# Mutating an antibody Fv against a bacterial Mrr-like protein

The target is a bacterial restriction system protein containing an Mrr-like N-terminal domain.

Target sequence, possibly a single domain: MDSNQSLEQRVVNLEQRVSSLENLFKGSVPSVSATKQISAKEYLLEKGPKSAVEKTLFLGAYLEKYKGRESFTVDDLRGEFRAAREPSPANINDMINKNIKKGFFMEGGTKDEKKTWLLTATGEKFLDSKNE

Starting Fv, with VH and VL each numbered sequentially: VH: DVQLQESGPSLVKPSQTLSLTCSVTGDISGQDYVSWIRKFPGNRLEYMGYVKNEDITHYNPSLKSRISITRDTSKNQYYLDLNSVTTEDTATYYCANLSFDYWGQGTLVTVSA VL: DIVLTQSPATLSVTPGNSVSLSCRASQSVRNRLHWYQQKSHESPRLLIKARNTLASGIPSRFSGSGSGTDFTLSINSVETEDFGMYFCQQYYDRPFTFGGGTKLEIK

Predicted structure:
Amino acid sequence: MDSNQSLEQRVVNLEQRVSSLENLFKGSVPSVSATKQISAKEYLLEKGPKSAVEKTLFLGAYLEKYKGRESFTVDDLRGEFRAAREPSPANINDMINKNIKKGFFMEGGTKDEKKTWLLTATGEKFLDSKNE
Amino acid sequence: DVQLQESGPSLVKPSQTLSLTCSVTGDISGQDYVSWIRKFPGNRLEYMGYVKNEDITHYNPSLKSRISITRDTSKNQYYLDLNSVTTEDTATYYCANLSFDYWGQGTLVTVSA
Amino acid sequence: DIVLTQSPATLSVTPGNSVSLSCRASQSVRNRLHWYQQKSHESPRLLIKARNTLASGIPSRFSGSGSGTDFTLSINSVETEDFGMYFCQQYYDRPFTFGGGTKLEIK
């Protein structure tokens, strides 16, 4: 039979193959992090939002889709404005509330004593329509 | 901790307006959403809608013409008005925060002639 | 509206055994599904957030799994205080909707 080294190589190969198959069965999105490795800046350039309210919406979507967040905080959004080289709005909470009024965001509960938000189905559908 | 409690009539006649109050106490910082949910006889739960400050409201379309959810910002109270009730509106009514971590104890409202 | 169908409607179990409760959605709700417990004369109690996150104060014998349209609540080694109604609820698309419930009762 095979040596211990051959068996170990076979196990590693099978683990890689199993991991690849698990990703296919779990859907088109790879594990927890992101579907693609695009930056927040590249994402905003591709989507072309015109206002701070829209930029906030798109960065919330970026956090969910590419950073794997189930919900996000004001600090998360501020970090993505910085990463995208965009001026942070003076009041990110106001941008969030405007997106809630439009039906695009909702409260996501509390995480580490901080309020979080998430995109609604309406917000996701709006972003999809912008892509065509 | 946050505490929610429903209050209002337990008996309402058909065609009248059902009016309920949700009082929110405790550590209310950051609590700016209240939802209304009702449970019918037979254990069916229905999400009725919510209100956040000012004009941000969302109502179940099945109730849109009859429902109003409002807030008194000075009292930390939230109000449910359901117009033109019928016996099919008999249910236990609950208020909860939007993340559903905190629920009131519920109040049974019977609609009967 | 997104319809949530829970099965079975009633589940009889001897304490100490493990059970699984099913919730199926009429369309994908991604991971946006909560599980609640409701005992007689009590308000609903949040058990599982976002399909698989244990709510504060909930014993670790409860767990959730699934995504998209098929979700499972599991109770490992059922205890006598676990008997009651269990509901799933989606918060992906408005109006938010609840399943019809599963009654967990002593065998």
């Amino acid at each position: 039979m095979d040596s211990n080294q051959s068996l170990e190589q076979r196990v590693v190969n099978l683990e890689q193959r199993v991991s690849s198959l698990e990703n296919l069965f779990k859907g088109s999105v790879p594990s927890v992090s992101a579907t693609k490795q695009i930056s927040a800046k590249e994402y905003l350039l591709e989507k072309g939002p015109k206002s701070a309210v829209e930029k906030t919406l798109f960065l919330g979507a970026y956090l969910e889709k590419y950073k794997g967040r189930e919900s996000f905080t004001v600090d998360d959004l501020r970090g993505e404005f910085r990463a995208a080289r965009e001026p942070s709005p003076a009041n990110i909470n106001d941008m969030i509330n405007k997106n809630i009024k439009k039906g695009f965001f909702m409260e996501g509960g509390t995480k580490d004593e901080k309020k979080t938000w998430l995109l609604t189905a309406t917000g996701e559908k709006f972003l999809d329509s912008k892509n065509e | 901790d946050v505490q929610l409690q429903e209050s209002g009539p337990s008996l309402v006649k058909p065609s009248q307006t059902l009016s309920l109050t949700c009082s929110v106490t405790g550590d209310i910082s950051g609590q700016d959403y209240v939802s209304w949910i009702r449970k019918f006889p037979g254990n069916r739960l229905e999400y009725m809608g919510y209100v956040k400050n000012e004009d941000i409201t969302h109502y179940n379309p099945s109730l849109k013409s009859r429902i109003s959810i409002t807030r008194d910002t000075s009292k930390n109270q939230y109000y449910l008005d359901l117009n033109s009730v019928t016996t099919e509106d008999t249910a236990t009514y609950y208020c909860a925060n939007l993340s559903f971590d905190y629920w009131g104890q519920g109040t049974l409202v019977t609609v009967s002639a | 509206d997104i319809v949530l169908t829970q099965s079975p409607a009633t589940l009889s179990v001897t304490p100490g055994n493990s059970v699984s409760l099913s919730c199926r959605a009429s369309q994908s709700v991604r991971n946006r599904l909560h599980w609640y417990q409701q005992k007689s004369h009590e308000s609903p109690r949040l058990l599982i957030k976002a399909r698989n996150t244990l709510a504060s104060g909930i014993p670790s014998r409860f767990s959730g799994s699934g995504s998209g349209t098929d979700f499972t609540l599991s109770i490992n080694s059922v205890e006598t205080e676990d008997f009651g109604m269990y509901f799933c609820q989606q918060y992906y698309d408005r109006p938010f909707t609840f399943g019809g419930g599963t009654k967990l009762e002593i065998k």

All structures and effects described here come from computational predictions of the binding interface, not from measurements.

## 1. VH p.Gly30Ala/p.Lys52Arg and VL p.Phe96Tyr

VH Gly30 (CDR-H1) grazes target Lys115, VH Lys52 (CDR-H2) hydrogen-bonds to target Asn97, and VL Phe96 (CDR-L3) rests against target Met106. The mutant is a much poorer predicted binder and cannot be placed reliably. All three replacements are larger, so crowding is possible.

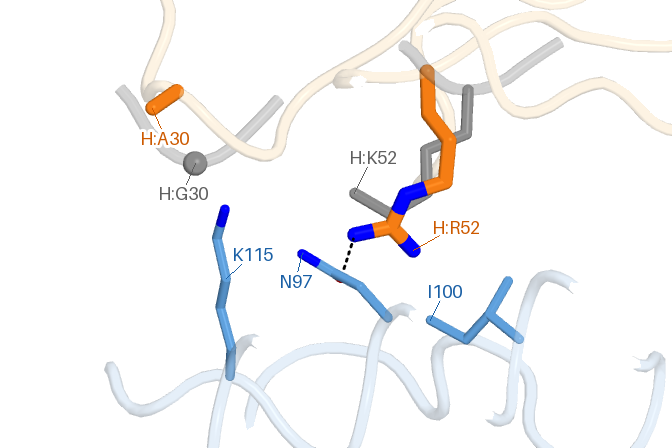
VH p.Gly30Ala/p.Lys52Arg near target Asn97, Ile100 and Lys115, with old side chains gray, new ones orange and target residues blue. Only one of the repeated predictions is pictured each time, with dashes for its possible hydrogen bonds; some don't hold up in repeat predictions, and the text doesn't count them.

## 2. VH p.Tyr33Met and VL p.Phe96Leu

VH Tyr33 (CDR-H1) lies against target Glu107, and VL Phe96 against target Met106. Predicted binding is essentially unchanged, so the starting Fv remains the incumbent. Methionine keeps the Glu107 contact while leucine only brushes Met106, suggesting that neither ring is essential.

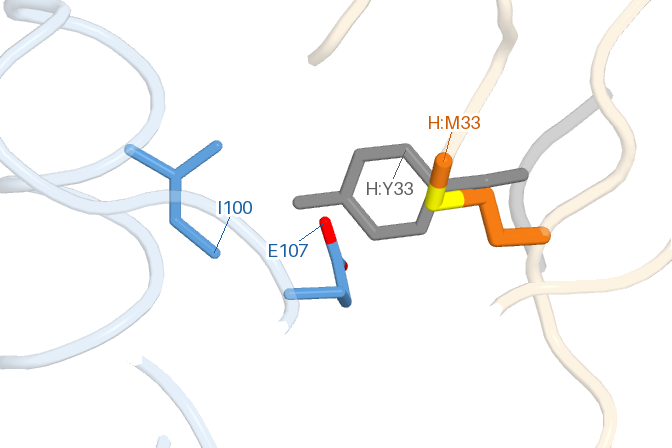
VH p.Tyr33Met beside target Ile100 and Glu107.

## 3. VH p.Gly30Ser/p.Phe100Leu and VL p.Arg94Leu

VH Gly30 skims target Lys115, VH Phe100 (CDR-H3) has no lasting contact, and VL Arg94 (CDR-L3) brushes target Gly103, Phe105 and Thr120. This mutant is expected to bind about as well as the incumbent and is not kept. The serine grazes target Glu107 and Lys115 and neither leucine engages, so little is gained or lost.

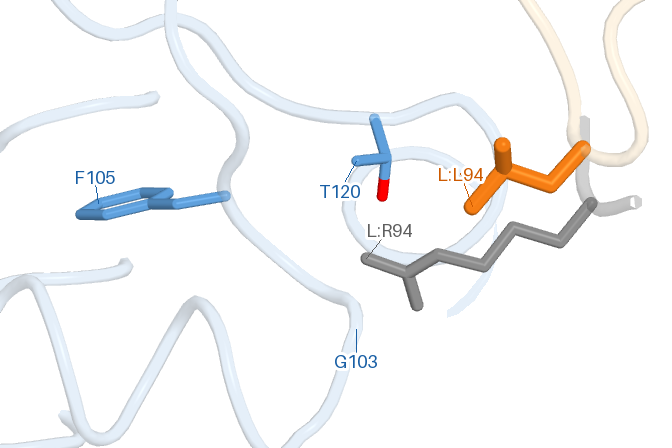
VL p.Arg94Leu near target Gly103, Phe105 and Thr120.

## 4. VH p.Tyr33Met/p.Ser99Val

VH Tyr33 contacts target Glu107, while VH Ser99 (CDR-H3) just reaches target Gly109. The result is a poorer predicted binder with an uncertain pose. The methionine was tolerated in mutant 2, which points to the valine or the combination.

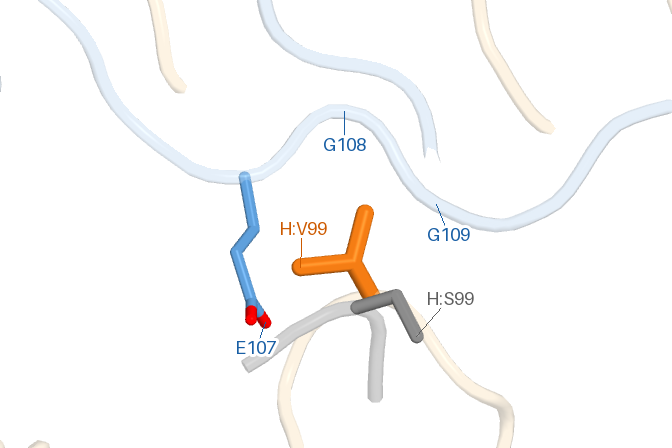
VH p.Ser99Val beside target Glu107, Gly108 and Gly109.

## 5. VH p.Asp32Ser and VL p.Ala50Val

VH Asp32 (CDR-H1) forms a salt bridge with target Lys115 but sits near the like-charged Glu107. VL Ala50 (CDR-L2) grazes target Glu70. The mutant is expected to be a far weaker binder, and no dependable pose emerges. Either the lost charge pair or valine's bulk could be responsible.

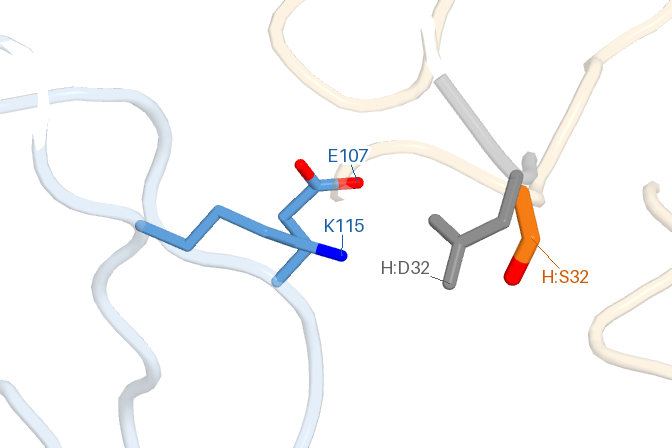
VH p.Asp32Ser, laid onto the earlier pose, with target Glu107 and Lys115.

## 6. VH p.Tyr33Asn/p.Ser99Asn

VH Tyr33 leans on target Glu107, and VH Ser99 skims target Gly109. With two asparagines, the Fv is a poorer predicted binder whose position is unclear. A short polar amide may be unable to replace tyrosine's packing surface.

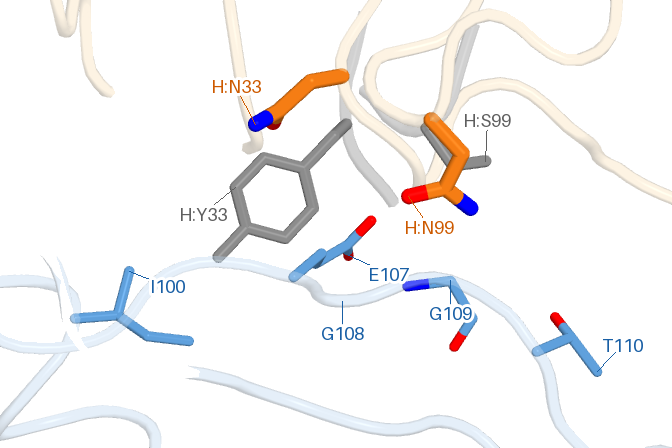
VH p.Tyr33Asn/p.Ser99Asn near target Ile100 and Glu107 to Thr110.

## 7. VH p.Ile56His and VL p.Asn31His

VH Ile56 (CDR-H2) packs against target Lys101, and VL Asn31 (CDR-L1) brushes target Glu70. A weaker binder is expected, and the complex cannot be modelled with confidence. Histidine may suit lysine's hydrocarbon stem less well than isoleucine does.

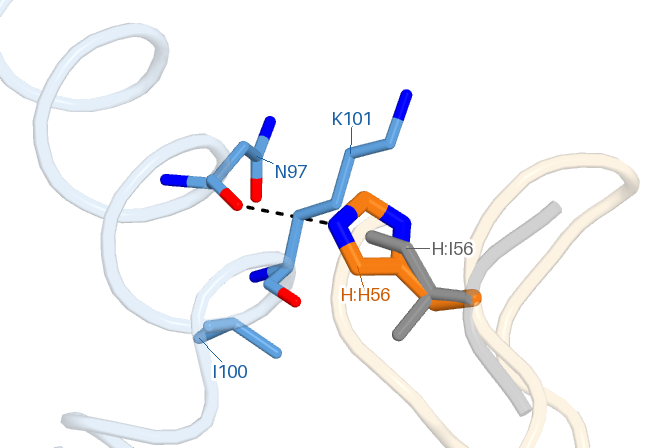
VH p.Ile56His facing target Asn97, Ile100 and Lys101.

## 8. VH p.Lys52Tyr/p.Ser99Val

VH Lys52 hydrogen-bonds to target Asn97, and VH Ser99 grazes target Gly109. This mutant is a better predicted binder and becomes the incumbent.

Tyrosine keeps the hydrogen bond and adds packing against target Asn97 and Ile100, both helical. Valine settles onto target Glu107 and Gly109, while VH Leu98 leaves Glu107. The added nonpolar contact probably helps, though valine's showing in mutant 4 suggests that context matters.

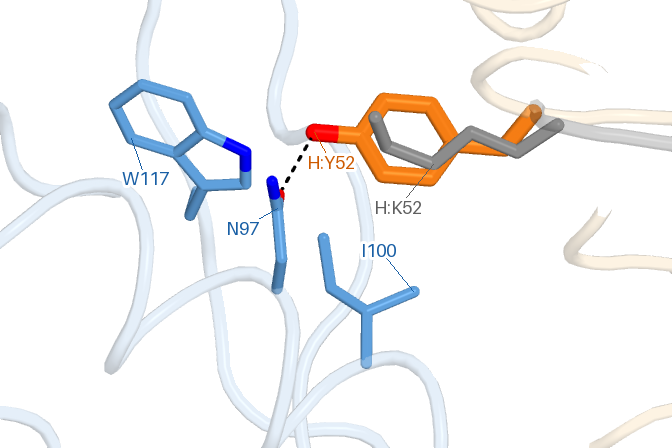
VH p.Lys52Tyr with target Asn97, Ile100 and Trp117.

## 9. VH p.Tyr52Asp and VL p.Tyr92Val

VH Tyr52 engages target Asn97 and Ile100. VL Tyr92 (CDR-L3) lies on target Ala121 and Glu124, hydrogen-bonding backbone to backbone with the first and also bonding to the second. The mutant is a far poorer predicted binder, without a credible pose. Removing both rings likely strips packing from two separate patches.

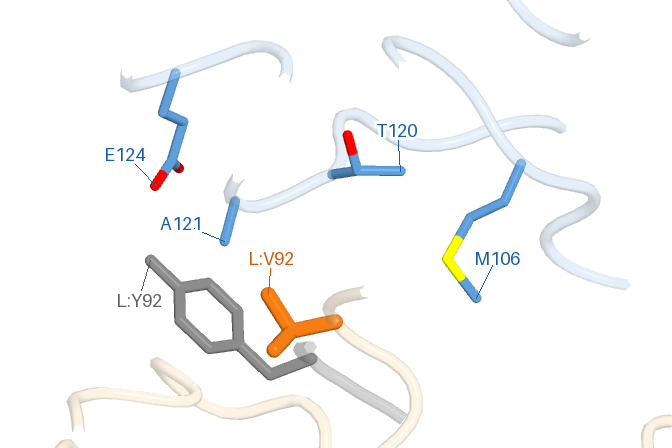
VL p.Tyr92Val near target Met106, Thr120, Ala121 and Glu124.

## 10. VH p.Tyr33Met/p.Asp101Glu

In the incumbent, VH Tyr33 rests on target Glu107 and hydrogen-bonds to its backbone, while VH Asp101 (CDR-H3) makes no stable contact. The mutant is expected to be a stronger binder, and both mutations are carried forward.

The pose shifts. Methionine covers target Met106 and Glu107 and bonds to Glu107 through its backbone, while the new glutamate grazes target Gly109 and Thr110. VH Gln31 gains a backbone hydrogen bond to target Lys115 and VH Leu98 meets target Thr110, but VL Asp93 loses its salt bridge with target Lys125, and VH Asp32 lies near the like-charged Glu107. Since this methionine brought no gain earlier, the benefit may depend on the new seating.

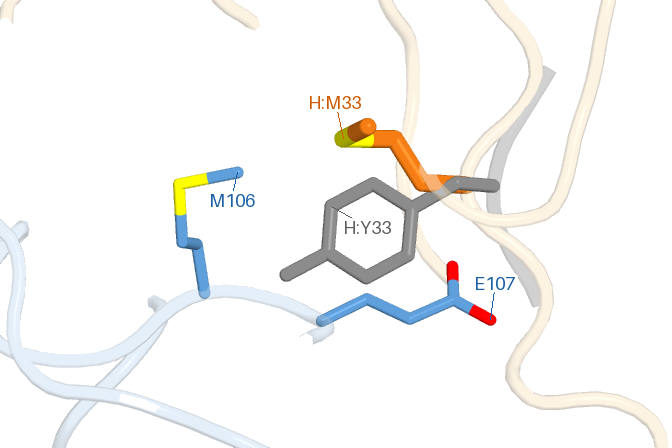
VH p.Tyr33Met with target Met106 and Glu107, the old binder laid onto the new pose.

## 11. VH p.Asp32Ser/p.Leu98Gly

VH Asp32 still pairs with target Lys115 close to Glu107, and VH Leu98 (CDR-H3) contacts target Thr110. A better predicted binder results and takes over as the incumbent.

Serine hydrogen-bonds to target Lys115 and, through its backbone, to Glu107, which the glycine only skims. VH Ser29 takes over the backbone bond to Lys115 from VH Gln31, which now meets target Gly109. VH Tyr52 replaces VH Met33 and Val99 against Glu107. Relief of charge repulsion plausibly helps, but the same serine was part of mutant 5, so its partners or the pose probably matter.

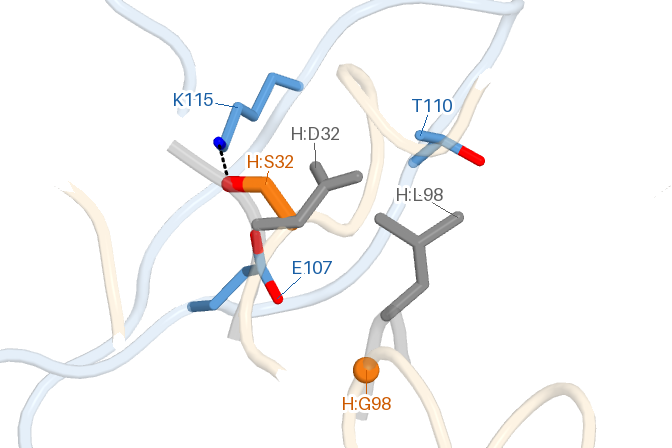
VH p.Asp32Ser/p.Leu98Gly with target Glu107, Thr110 and Lys115.

## 12. VH p.Gly30Thr/p.Glu54Asp/p.Gly98Ser

VH Gly30 brushes target Glu107, Gly109, Thr110 and Lys115. VH Glu54 (CDR-H2) sits near the like-charged target Asp94, and VH Gly98 grazes target Glu107. The mutant is expected to be a weaker binder.

The aspartate loses touch with the target and the serine hydrogen-bonds to Glu107. However, VH Ser29 and Tyr52 lose bonds to Lys115, and VH Gln31 leaves Gly109. Threonine, itself only in glancing contact, may disturb CDR-H1.

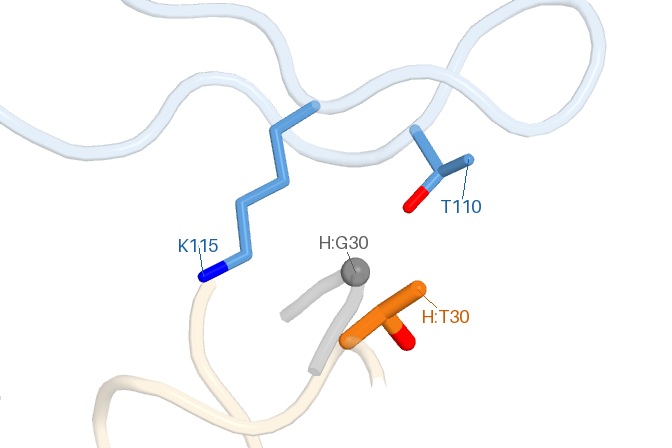
VH p.Gly30Thr near target Thr110 and Lys115.

## 13. VH p.Phe100Leu and VL p.Ala55Met

Neither VH Phe100 nor VL Ala55 (CDR-L2) touches the target consistently. The mutant is a poorer predicted binder. The replacements make no lasting contact either. VH Met33 and Val99 gain packing while VH Ser29 loses its bond to target Lys115, so the contacts offer no clear explanation.

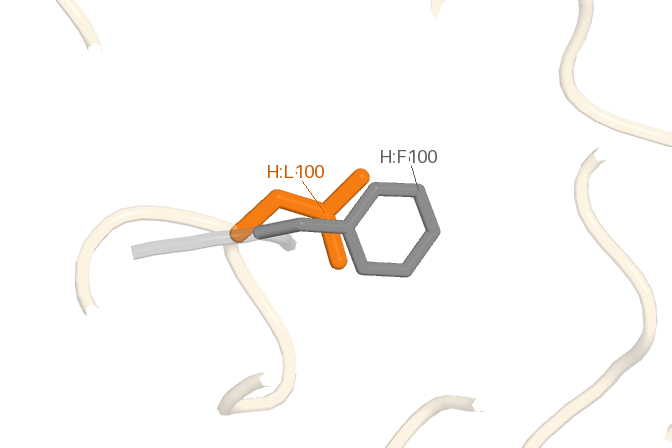
VH p.Phe100Leu, with no target residue close enough to draw.

## 14. VL p.Asn52Ser/p.Arg94Leu/p.Phe96Leu

VL Asn52 (CDR-L2) has no regular target contact, VL Arg94 skims target Gly103, and VL Phe96 rests on target Met106. This combination is expected to be a stronger binder and becomes the incumbent.

The serine makes no firm contact, but both leucines and VL Tyr91 pack around Met106, and VH Met33 returns to target Glu107. A hydrophobic cluster around the methionine is the likely benefit. Each leucine appeared earlier in a neutral mutant, so they may need each other or the altered VH.

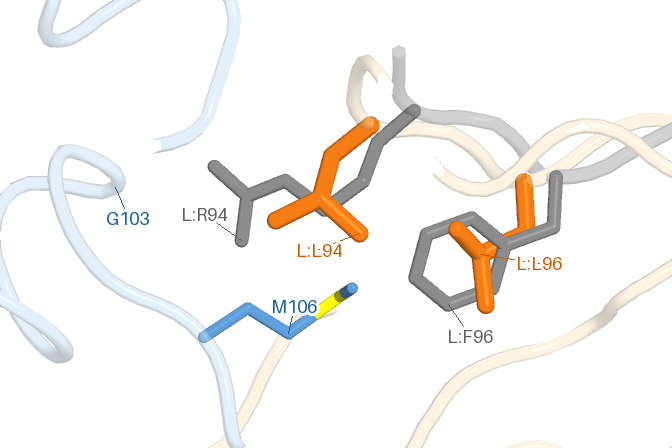
VL p.Arg94Leu/p.Phe96Leu with target Gly103 and Met106.

## 15. VH p.Tyr52Phe/p.Val99Thr and VL p.Leu94Phe

VH Tyr52 now lies against target Ile100 and Glu107 and hydrogen-bonds to Trp117. VH Val99 brushes target Met106 and Glu107, and VL Leu94 packs against Met106. The mutant is a poorer predicted binder.

VH Phe52 contacts target Asn97, Ile100 and Trp117 but lacks a hydroxyl to bond with. Threonine meets target Glu107 and Gly109, while VL Phe94 drops out of contact. VH His58 gains a bond to Ile100's backbone, apparently too little to offset these losses and the backbone bonds lost by VH Ser29 and Ser32.

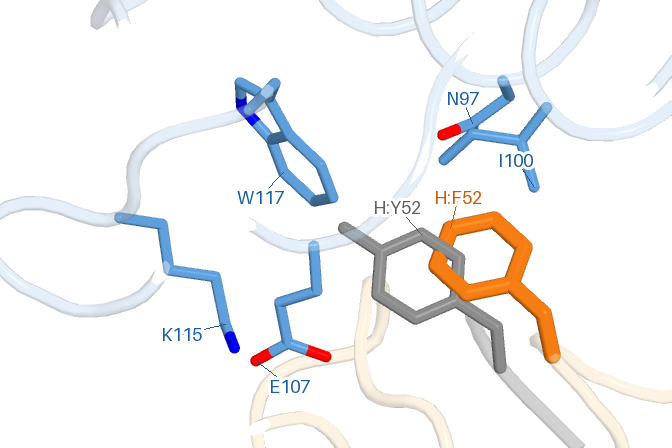
VH p.Tyr52Phe among target Asn97, Ile100, Glu107, Lys115 and Trp117.

## 16. VH p.Gly30Thr/p.Tyr52Phe

VH Gly30 lies lightly against target Glu107, Gly109, Thr110 and Lys115, while VH Tyr52 engages target Ile100, Glu107 and Trp117. The expectation is a weaker binder.

Threonine makes no lasting contact, and phenylalanine packs as in mutant 15. VH Gln31 moves from target Gly109 to Asn93, and the same two backbone bonds disappear. The repeated pattern suggests that tyrosine's hydroxyl helps keep CDR-H1 seated, although neither mutant isolates it.

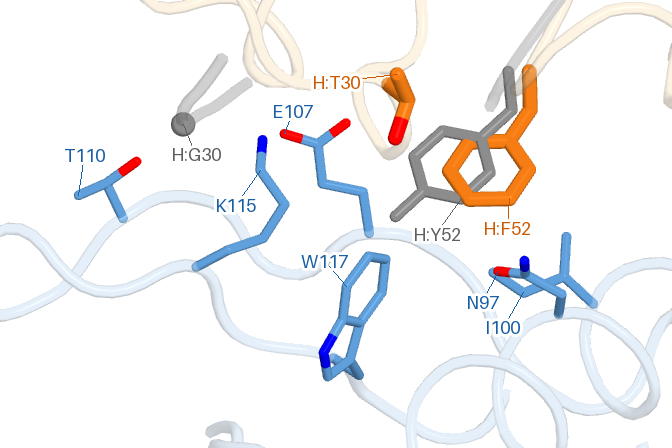
VH p.Gly30Thr/p.Tyr52Phe near target Asn97, Ile100, Thr110, Lys115 and Trp117.

## What the predictions favor

Mutant 14 is the best design, a much better predicted binder than the starting Fv, with a confidently modelled interface. It carries VH p.Asp32Ser/p.Tyr33Met/p.Lys52Tyr/p.Leu98Gly/p.Ser99Val/p.Asp101Glu and VL p.Asn52Ser/p.Arg94Leu/p.Phe96Leu.

Final Fv: VH: DVQLQESGPSLVKPSQTLSLTCSVTGDISGQSMVSWIRKFPGNRLEYMGYVYNEDITHYNPSLKSRISITRDTSKNQYYLDLNSVTTEDTATYYCANGVFEYWGQGTLVTVSA VL: DIVLTQSPATLSVTPGNSVSLSCRASQSVRNRLHWYQQKSHESPRLLIKARSTLASGIPSRFSGSGSGTDFTLSINSVETEDFGMYFCQQYYDLPLTFGGGTKLEIK

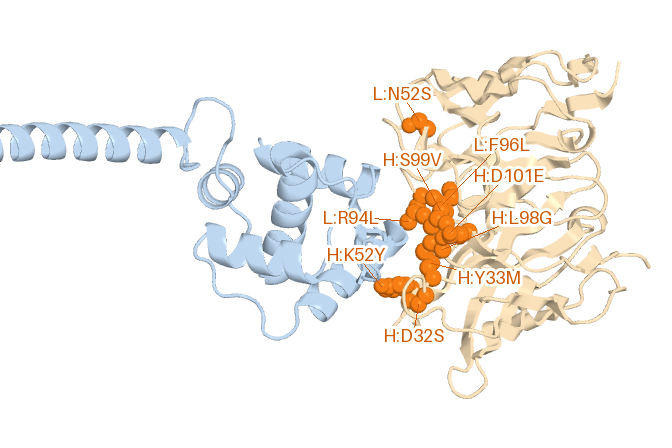
The final complex, with the target pale blue, the Fv pale orange and side chains that differ from the start as orange spheres.

On VL, the predictions favor hydrophobic side chains around target Met106, supplied by Tyr91, Leu94 and Leu96. VL Arg30 and Arg32 provide positive charge for target Glu64 and Glu124, and VL Tyr92 covers target Ala121 and Glu124. Those last three binder residues persist from the start and are never tested alone.

On VH, they favor hydrogen bonds from Ser29, Ser32 and Met33 to target Lys115 and Glu107, mostly through the binder's backbone. VH position 52 does best with a ring bearing a hydroxyl, which covers target Ile100 and bonds to Trp117, while aliphatic VH Ile56 lies along the neighboring target helix.

The predictions lean against negative charge beside target Glu107, threonine at VH 30, loss of the tyrosine at VH 52, and phenylalanine at VL 94. Every mutant combines mutations, and several mutations fare differently in different company, so these preferences are safest applied together in the final pose.